Q: What chemical problem does this site pose for a binder?

A: The target, a haem-binding domain-containing protein from Bacteroidota, offers a largely helical surface where aliphatic and aromatic side chains lie among charged ones. A minibinder must cover the greasy parts without stranding the charges. The structures are computed, and every effect on binding is a judgement from a prediction model's scoring of the interface, not a measurement.

Q: These are the sequences.

Target: MKKKIIYGALLLLIAIQFVRPEKNQGLADTPNDVTHHIDVPESTLKILKTSCYDCHSNHTNYPLYSEIMPFGWFLADHVKDGKKHLNFSDFSKYTKKKIDHKLEETAEEVEKHEMPLSSYLIMHSEARLNESQTQEIIEWVNRERAKLQASGL

Starting binder: GPPSPREHERRMRRELEIMAGPLLVVMQAMHAMREDAAEAQGLPPPPLFTREEAFSFFAQYFPNLFKSPEFLEIMDKAYEIYLRVMRSD

Predicted complex (target, then binder):
């Protein structure tokens, strides 16, 4: 009886490999990208691409483990949720006020070490922000928010 | 607002356990198949997989994943659960 449950679970594990999530393979480098709407230094952009863009842009670099379910489902959910809250590829649709708000949230999440998510970092240790990278993001946010406020939100 | 540090920790633990599940299922199924083979031949039940045997089996098919310290944590969690479940039964 326990063997029937185990074999059933194995068959289910095999079957779920055929339930494939839609891949996020759009164009990231377009005029809608954050780099065309506010100033993003090259060093800051490198940090954003390494730590944020897989879940917060229109293009995800898919690691090999994501081809195995449920790992692929977890990544797809993170991408869907991340893009819903903040999409660095979709800045052309934001007003100055909304950009200011999204930048504020970015700095808060990074400062409190709540992003990138710990569950994401389990399989992507390279996305972890060190203290220097955290400070660079916060300082970048503060500079760009100051420019937005000076321009008359 | 953003999730609290405690909420992040709970989410991480849950996702780690879910990621360990497929590995646990494979280990249990492989052992069950070994038990069936031994019974068919009139042999005593085989011992549980050692950690080395379990890790070597998965490393054979996913060698690049075994370079990730994070994946090794998932494997260790899965093996720990495997021992607990198989010894209690």
């Amino acid at each position: 009886m326990k063997k029937k449950i185990i074999y059933g679970a194995l068959l289910l594990l095999i079957a779920i490999q055929f339930v494939r999530p839609e891949k996020n393979q759009g164009l990231a480098d377009t005029p809608n990208d954050v780099t065309h709407h506010i100033d993003v230094p090259e060093s800051t952009l490198k940090i954003l691409k390494t730590s944020c863009y897989d879940c917060h842009s229109n293009h995800t670099n898919y690691p090999l483990y994501s081809e195995i379910m449920p790992f692929g489902w977890f990544l797809a959910d993170h991408v869907k949720d991340g893009k819903k809250h903040l999409n660095f590829s979709d800045f052309s649709k934001y007003t100055k006020k909304k950009i200011d708000h999204k930048l504020e949230e970015t700095a808060e999440e990074v400062e409190k070490h709540e992003m990138p998510l710990s569950s994401y970092l389990i399989m992507h240790s390279e996305a972890r922000l060190n203290e220097s990278q955290t400070q660079e993001i916060i300082e970048w946010v503060n500079r760009e928010r100051a420019k937005l406020q000076a321009s008359g939100l | 607002g953003p999730p609290s540090p405690r909420e992040h920790e709970r989410r991480m633990r849950r996702e780690l356990e879910i990621m360990a599940g497929p590995l646990l299922v494979v280990m249990q199924a492989m052992h069950a198949m070994r038990e069936d083979a031994a019974e068919a031949q009139g042999l005593p039940p085989p011992p549980l997989f050692t950690r080395e045997e379990a890790f070597s089996f998965f490393a054979q098919y996913f060698p690049n994943l075994f370079k990730s310290p994070e994946f090794l944590e998932i494997m260790d969690k899965a093996y720990e659960i495997y021992l607990r479940v198989m010894r209690s039964d």

What does Ala32→Lys + Asp36→Tyr do to the binder?

A: It is predicted to impair binding. Originally, Ala32 rests against the target's Tyr7, while Asp36 hydrogen-bonds to that tyrosine and forms a salt bridge with target Lys3. The variant cannot be placed reliably. Removing an acid and adding a base near Lys3 may be unfavorable, but the mutations are not tested separately.

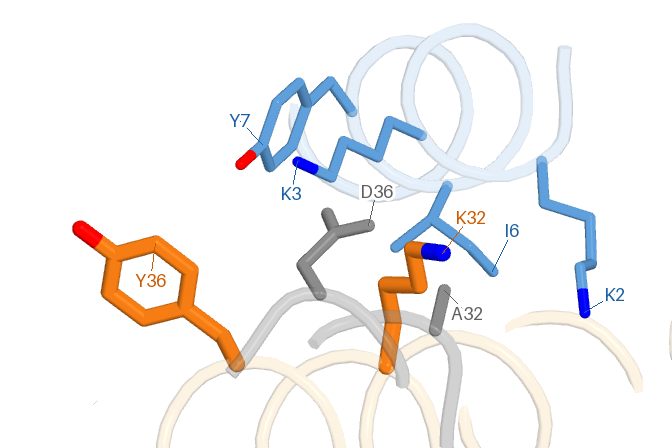
Ala32→Lys + Asp36→Tyr beside target Lys3, Ile6 and Tyr7, with old side chains gray, new ones orange and target residues blue. Dashes in these pictures mark polar contacts in a single prediction; some don't hold up in repeat predictions, and the text doesn't count them.

Q: And Phe71→Asn?

A: That is expected to hurt. The binder's Phe71 only grazes target Ile122, yet the asparagine variant has no dependable docking position. Perhaps the ring supports the binder's own fold.

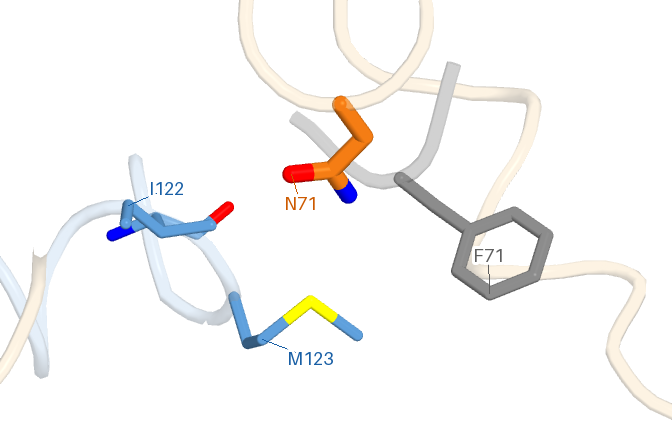
Phe71→Asn, overlaid on the earlier pose, near target Ile122 and Met123.

Q: How does Pro22→Lys + Ala32→Ile + Glu39→Trp fare?

A: It is predicted to bind worse. Pro22 sits against the target's Leu13 and Pro70, Ala32 meets Tyr7, and Glu39 has no consistent partner. The new arrangement is too uncertain to interpret, though lysine seems a poor match for that nonpolar patch.

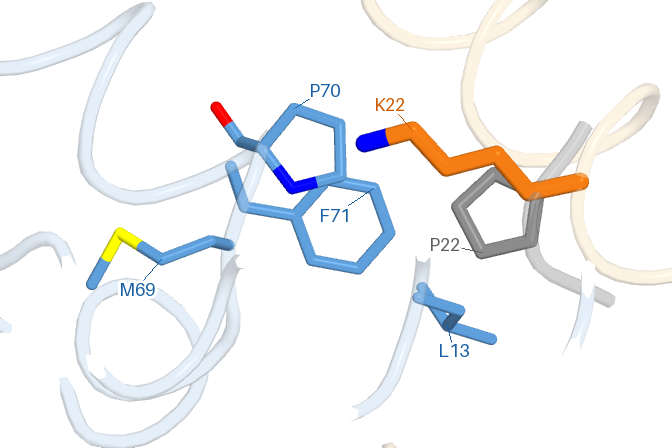
Pro22→Lys, overlaid on the earlier pose, with target Leu13, Pro70 and Phe71.

Q: What about Ala32→Met alone?

A: It is predicted to improve binding greatly and becomes the working design. Where alanine reaches only target Tyr7, methionine also touches Lys3 and Ile6, its flexible, nonpolar chain plausibly molding to that helix. Elsewhere, binder Arg11 gains contact with target His78, while binder Glu35 loses its salt bridge to Lys3.

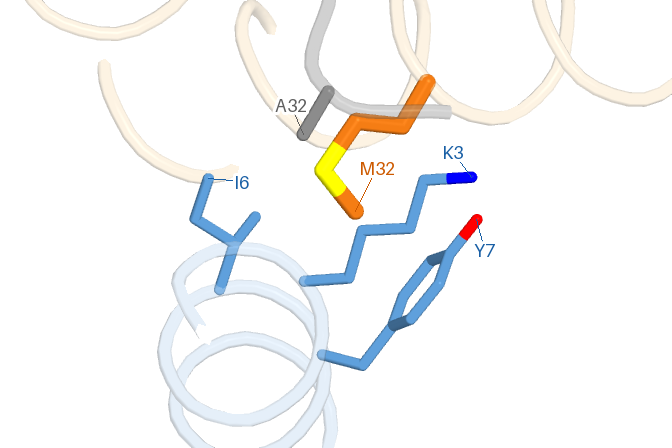
Ala32→Met with target Lys3, Ile6 and Tyr7.

Q: Val26→Leu?

A: The mutation is predicted to be tolerated, without benefit, and is not kept. Valine brushes target Leu13, and leucine brushes Leu10 as well, apparently too lightly to matter.

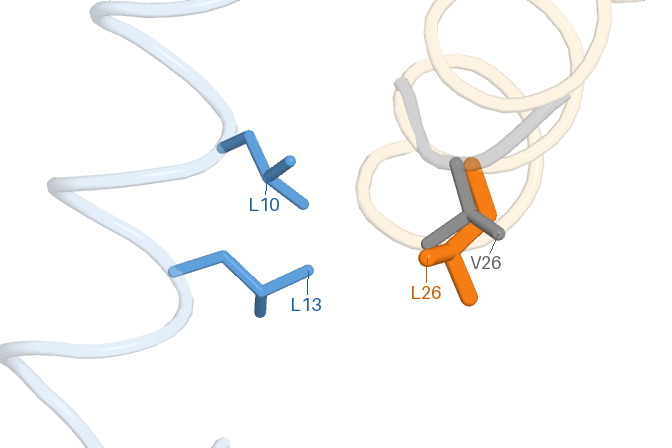
Val26→Leu near target Leu10 and Leu13.

Q: What happens with His8→Arg + Ile81→Val?

A: The pair is predicted to be advantageous, and both are carried forward. Like histidine, arginine lies against target Leu117, but its long, positive side chain also forms salt bridges with Glu109 and Glu114 and a hydrogen bond to the Glu114 backbone. Binder position 81 has no lasting target contact either way. Arginine is the likelier cause, although it is not isolated.

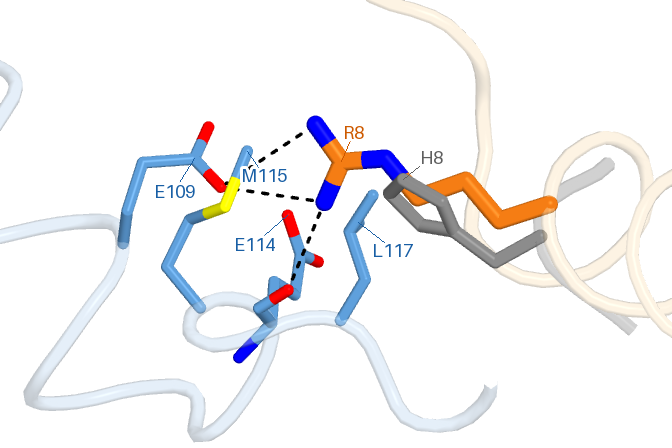
His8→Arg with target Glu109, Glu114 and Leu117.

Q: And Pro22→Ser?

A: This is expected to help, and it joins the working design. Both residues touch target Leu13. Farther along, binder Ala29 gains contact with target Leu10, and binder Asp36 hydrogen-bonds to Tyr7. Replacing a proline within the binder's first helix may let that helix settle better.

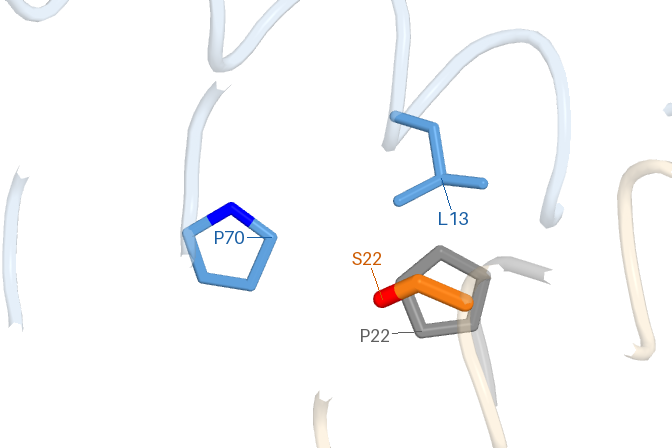
Pro22→Ser beside target Leu13 and Pro70.

Q: Does Ser68→Ala matter?

A: Predicted binding is essentially unchanged, so serine stays. Either side chain at this loop position meets target Ile122, suggesting that the hydroxyl contributes little.

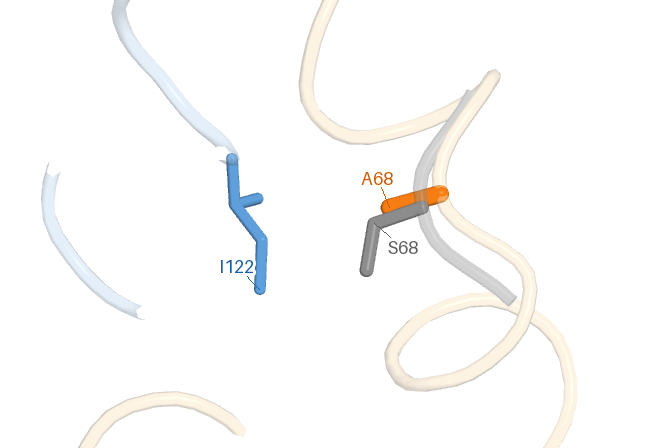
Ser68→Ala next to target Ile122.

Q: How about Ala29→Leu?

A: It is predicted to be severely damaging. Leucine keeps alanine's contact with target Leu10 and adds Tyr7, but binder Ser22, Val25 and Met33 lose their contacts with Leu13, Leu10 and Tyr7, respectively. The extra bulk probably props the helices apart.

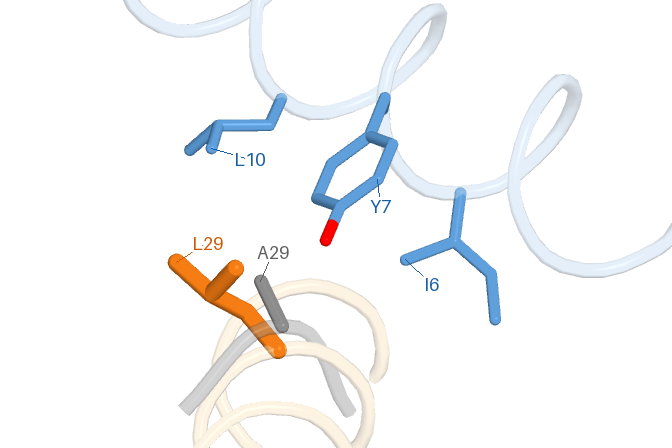
Ala29→Leu among target Ile6, Tyr7 and Leu10.

Q: Pro69→Glu?

A: The score is about level, and the mutation is dropped. Neither residue engages the target consistently, so the new charge has no evident partner there.

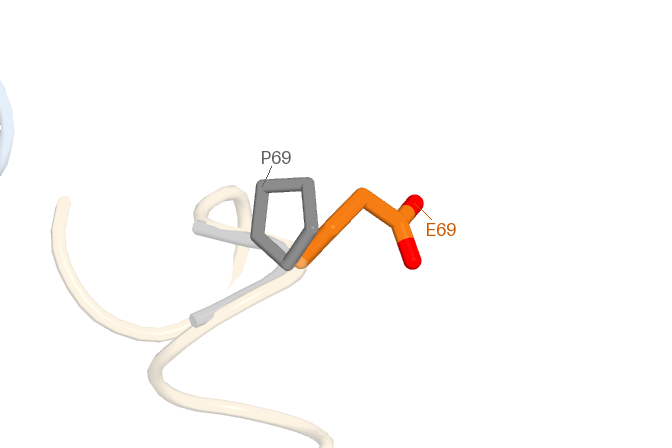
Pro69→Glu, with no target residue near enough to draw.

Q: What comes of Glu9→Arg + Met32→Ala + Phe49→Met?

A: The variant is superior by the score and becomes the working design. Positions 9 and 49 have no stable target contacts before or after. Alanine gives up target Ile6 but retains Lys3 and Tyr7. The backbones of binder Ala32 and Met33 now hydrogen-bond to Tyr7, and binder Glu35 recovers its salt bridge with Lys3. Since methionine alone is favored over alanine earlier, the preference may depend on context, or the other mutations may outweigh a loss.

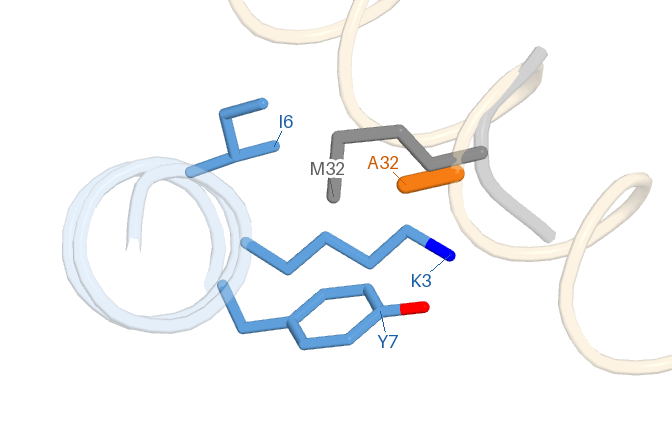
Met32→Ala with target Lys3, Ile6 and Tyr7.

Q: And Glu15→Asp + Leu16→Gln?

A: Together they are predicted to bind far worse. Glu15 touches target Phe74 and hydrogen-bonds to His78, whereas the shorter aspartate keeps only Phe74. Leu16 lies against target Ile122, which polar glutamine hardly reaches. Binder Arg11 also loses His78. Both reach and nonpolar coverage seem to suffer, in unknown proportions.

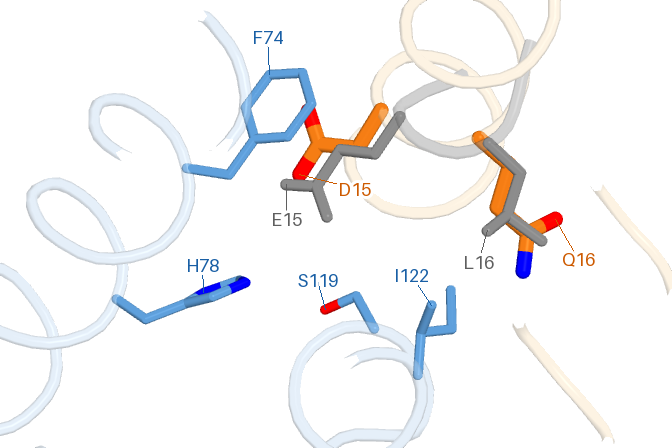
Glu15→Asp + Leu16→Gln with target Phe74, His78 and Ile122.

Q: What does Val85→Ile do?

A: It is predicted to be neutral and is not adopted. Isoleucine firms up a glancing contact with target Lys2, but covering a flexible lysine at the chain's end probably offers little.

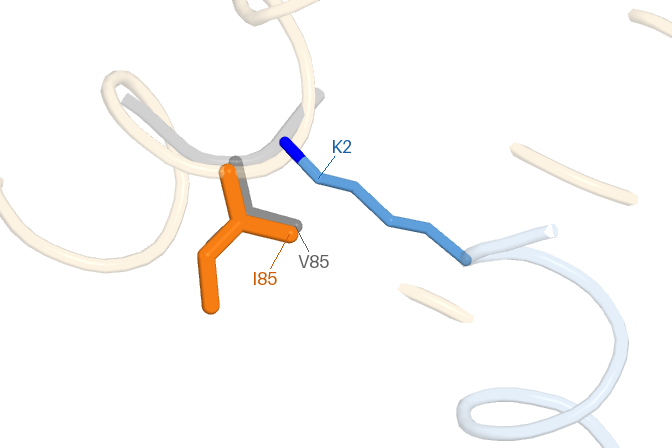
Val85→Ile beside target Lys2.

Q: Ile18→Leu + Asp36→His + Asn64→Ser?

A: The combination is expected to hurt. Leucine keeps target Phe74 but loses Pro70. Histidine still hydrogen-bonds to Tyr7 but gives up the salt bridge with Lys3. Serine touches target Met123 without asparagine's hydrogen bond to its backbone. Any of these losses could contribute.

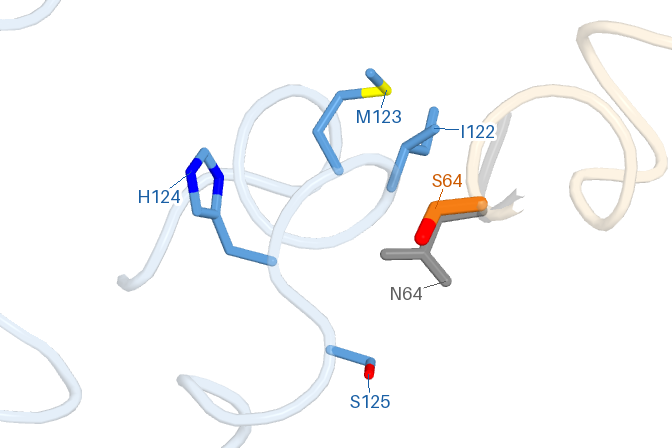
Asn64→Ser near target Ile122, Met123 and His124.

Q: How does Ala29→Glu + Ala32→Asn compare?

A: It is far inferior by the score. Glutamate still meets target Leu10, putting a charge against a greasy side chain. Position 32 keeps Lys3 but loses Tyr7, as does binder Met33. Crowding at position 29 would fit the leucine result too, though asparagine may share the blame.

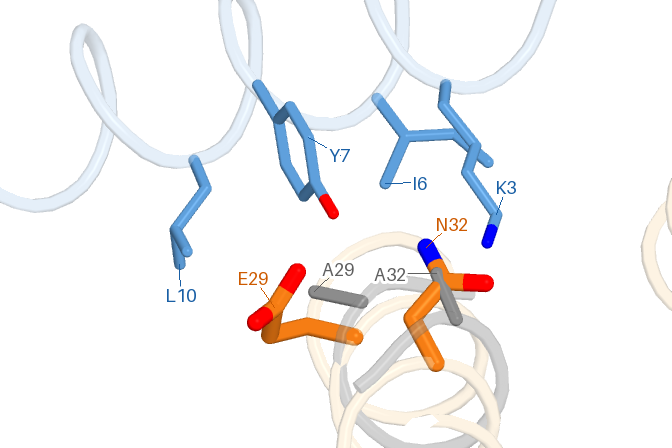
Ala29→Glu + Ala32→Asn with target Lys3, Tyr7 and Leu10.

Q: And Glu15→Asp + Leu65→Met?

A: This is predicted to impair binding. Methionine extends leucine's contact with target Met123 to Phe71 and Ile122, with a backbone hydrogen bond to the latter. However, aspartate again misses target His78, and binder Arg11 loses it too. That recurring loss points to position 15, without settling methionine's own effect.

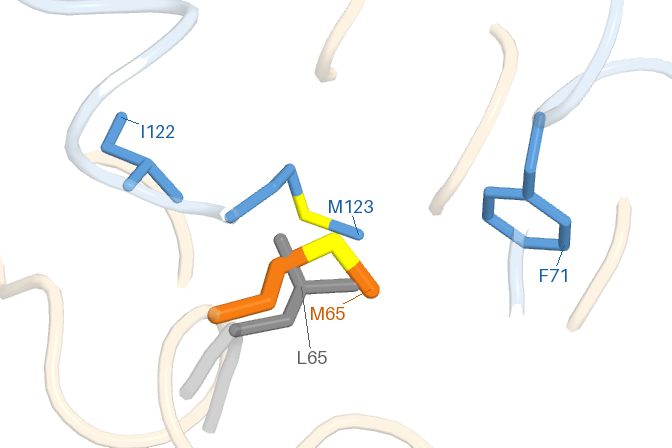
Leu65→Met among target Phe71, Ile122 and Met123.

Q: Which design comes out best?

A: The one carrying His8→Arg + Glu9→Arg + Pro22→Ser + Phe49→Met + Ile81→Val, with position 32 back at alanine. It is predicted to bind far better than the start, with a confidently modelled interface.

Its sequence: GPPSPRERRRRMRRELEIMAGSLLVVMQAMHAMREDAAEAQGLPPPPLMTREEAFSFFAQYFPNLFKSPEFLEIMDKAYEVYLRVMRSD

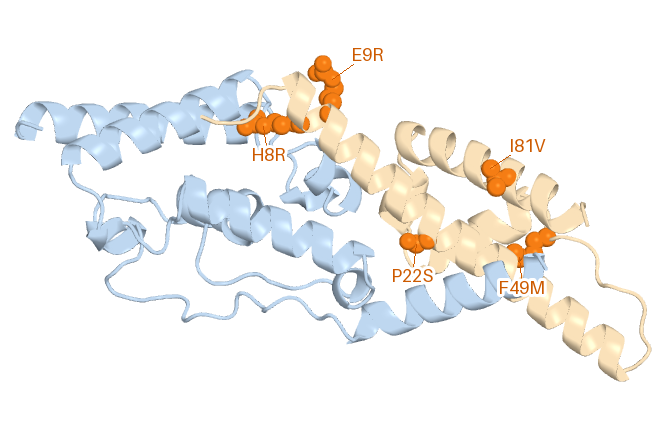
The final complex, with the target pale blue, the binder pale orange and side chains that differ from the start as orange spheres.

Q: What does this target want from a binder?

A: The predictions favor a long helix with a largely nonpolar middle and matched charges toward its ends. At one end, binder Arg8 pairs with target Glu109 and Glu114, Arg11 pairs with Asp81, and Glu15 has the length to reach His78. In the middle, binder Met12, Leu16, Ile18 and Met19 cover the target's Ile122, Pro70, Phe71 and Phe74. At the other end, binder Glu35 and Asp36 answer target Lys3. Outside that helix, binder Asn64 and Leu65 meet target Met123.

Serine is favored over proline at binder position 22, and small alanine at 29, facing target Leu10. Alanine or methionine can suit 32, beside target Tyr7. The predictions argue against bulk at 29 and against replacing the binder's Phe71 with asparagine. Less certainly, since these come only in combinations, they discourage shortening Glu15, making Leu16 polar or removing the charge of Asp36.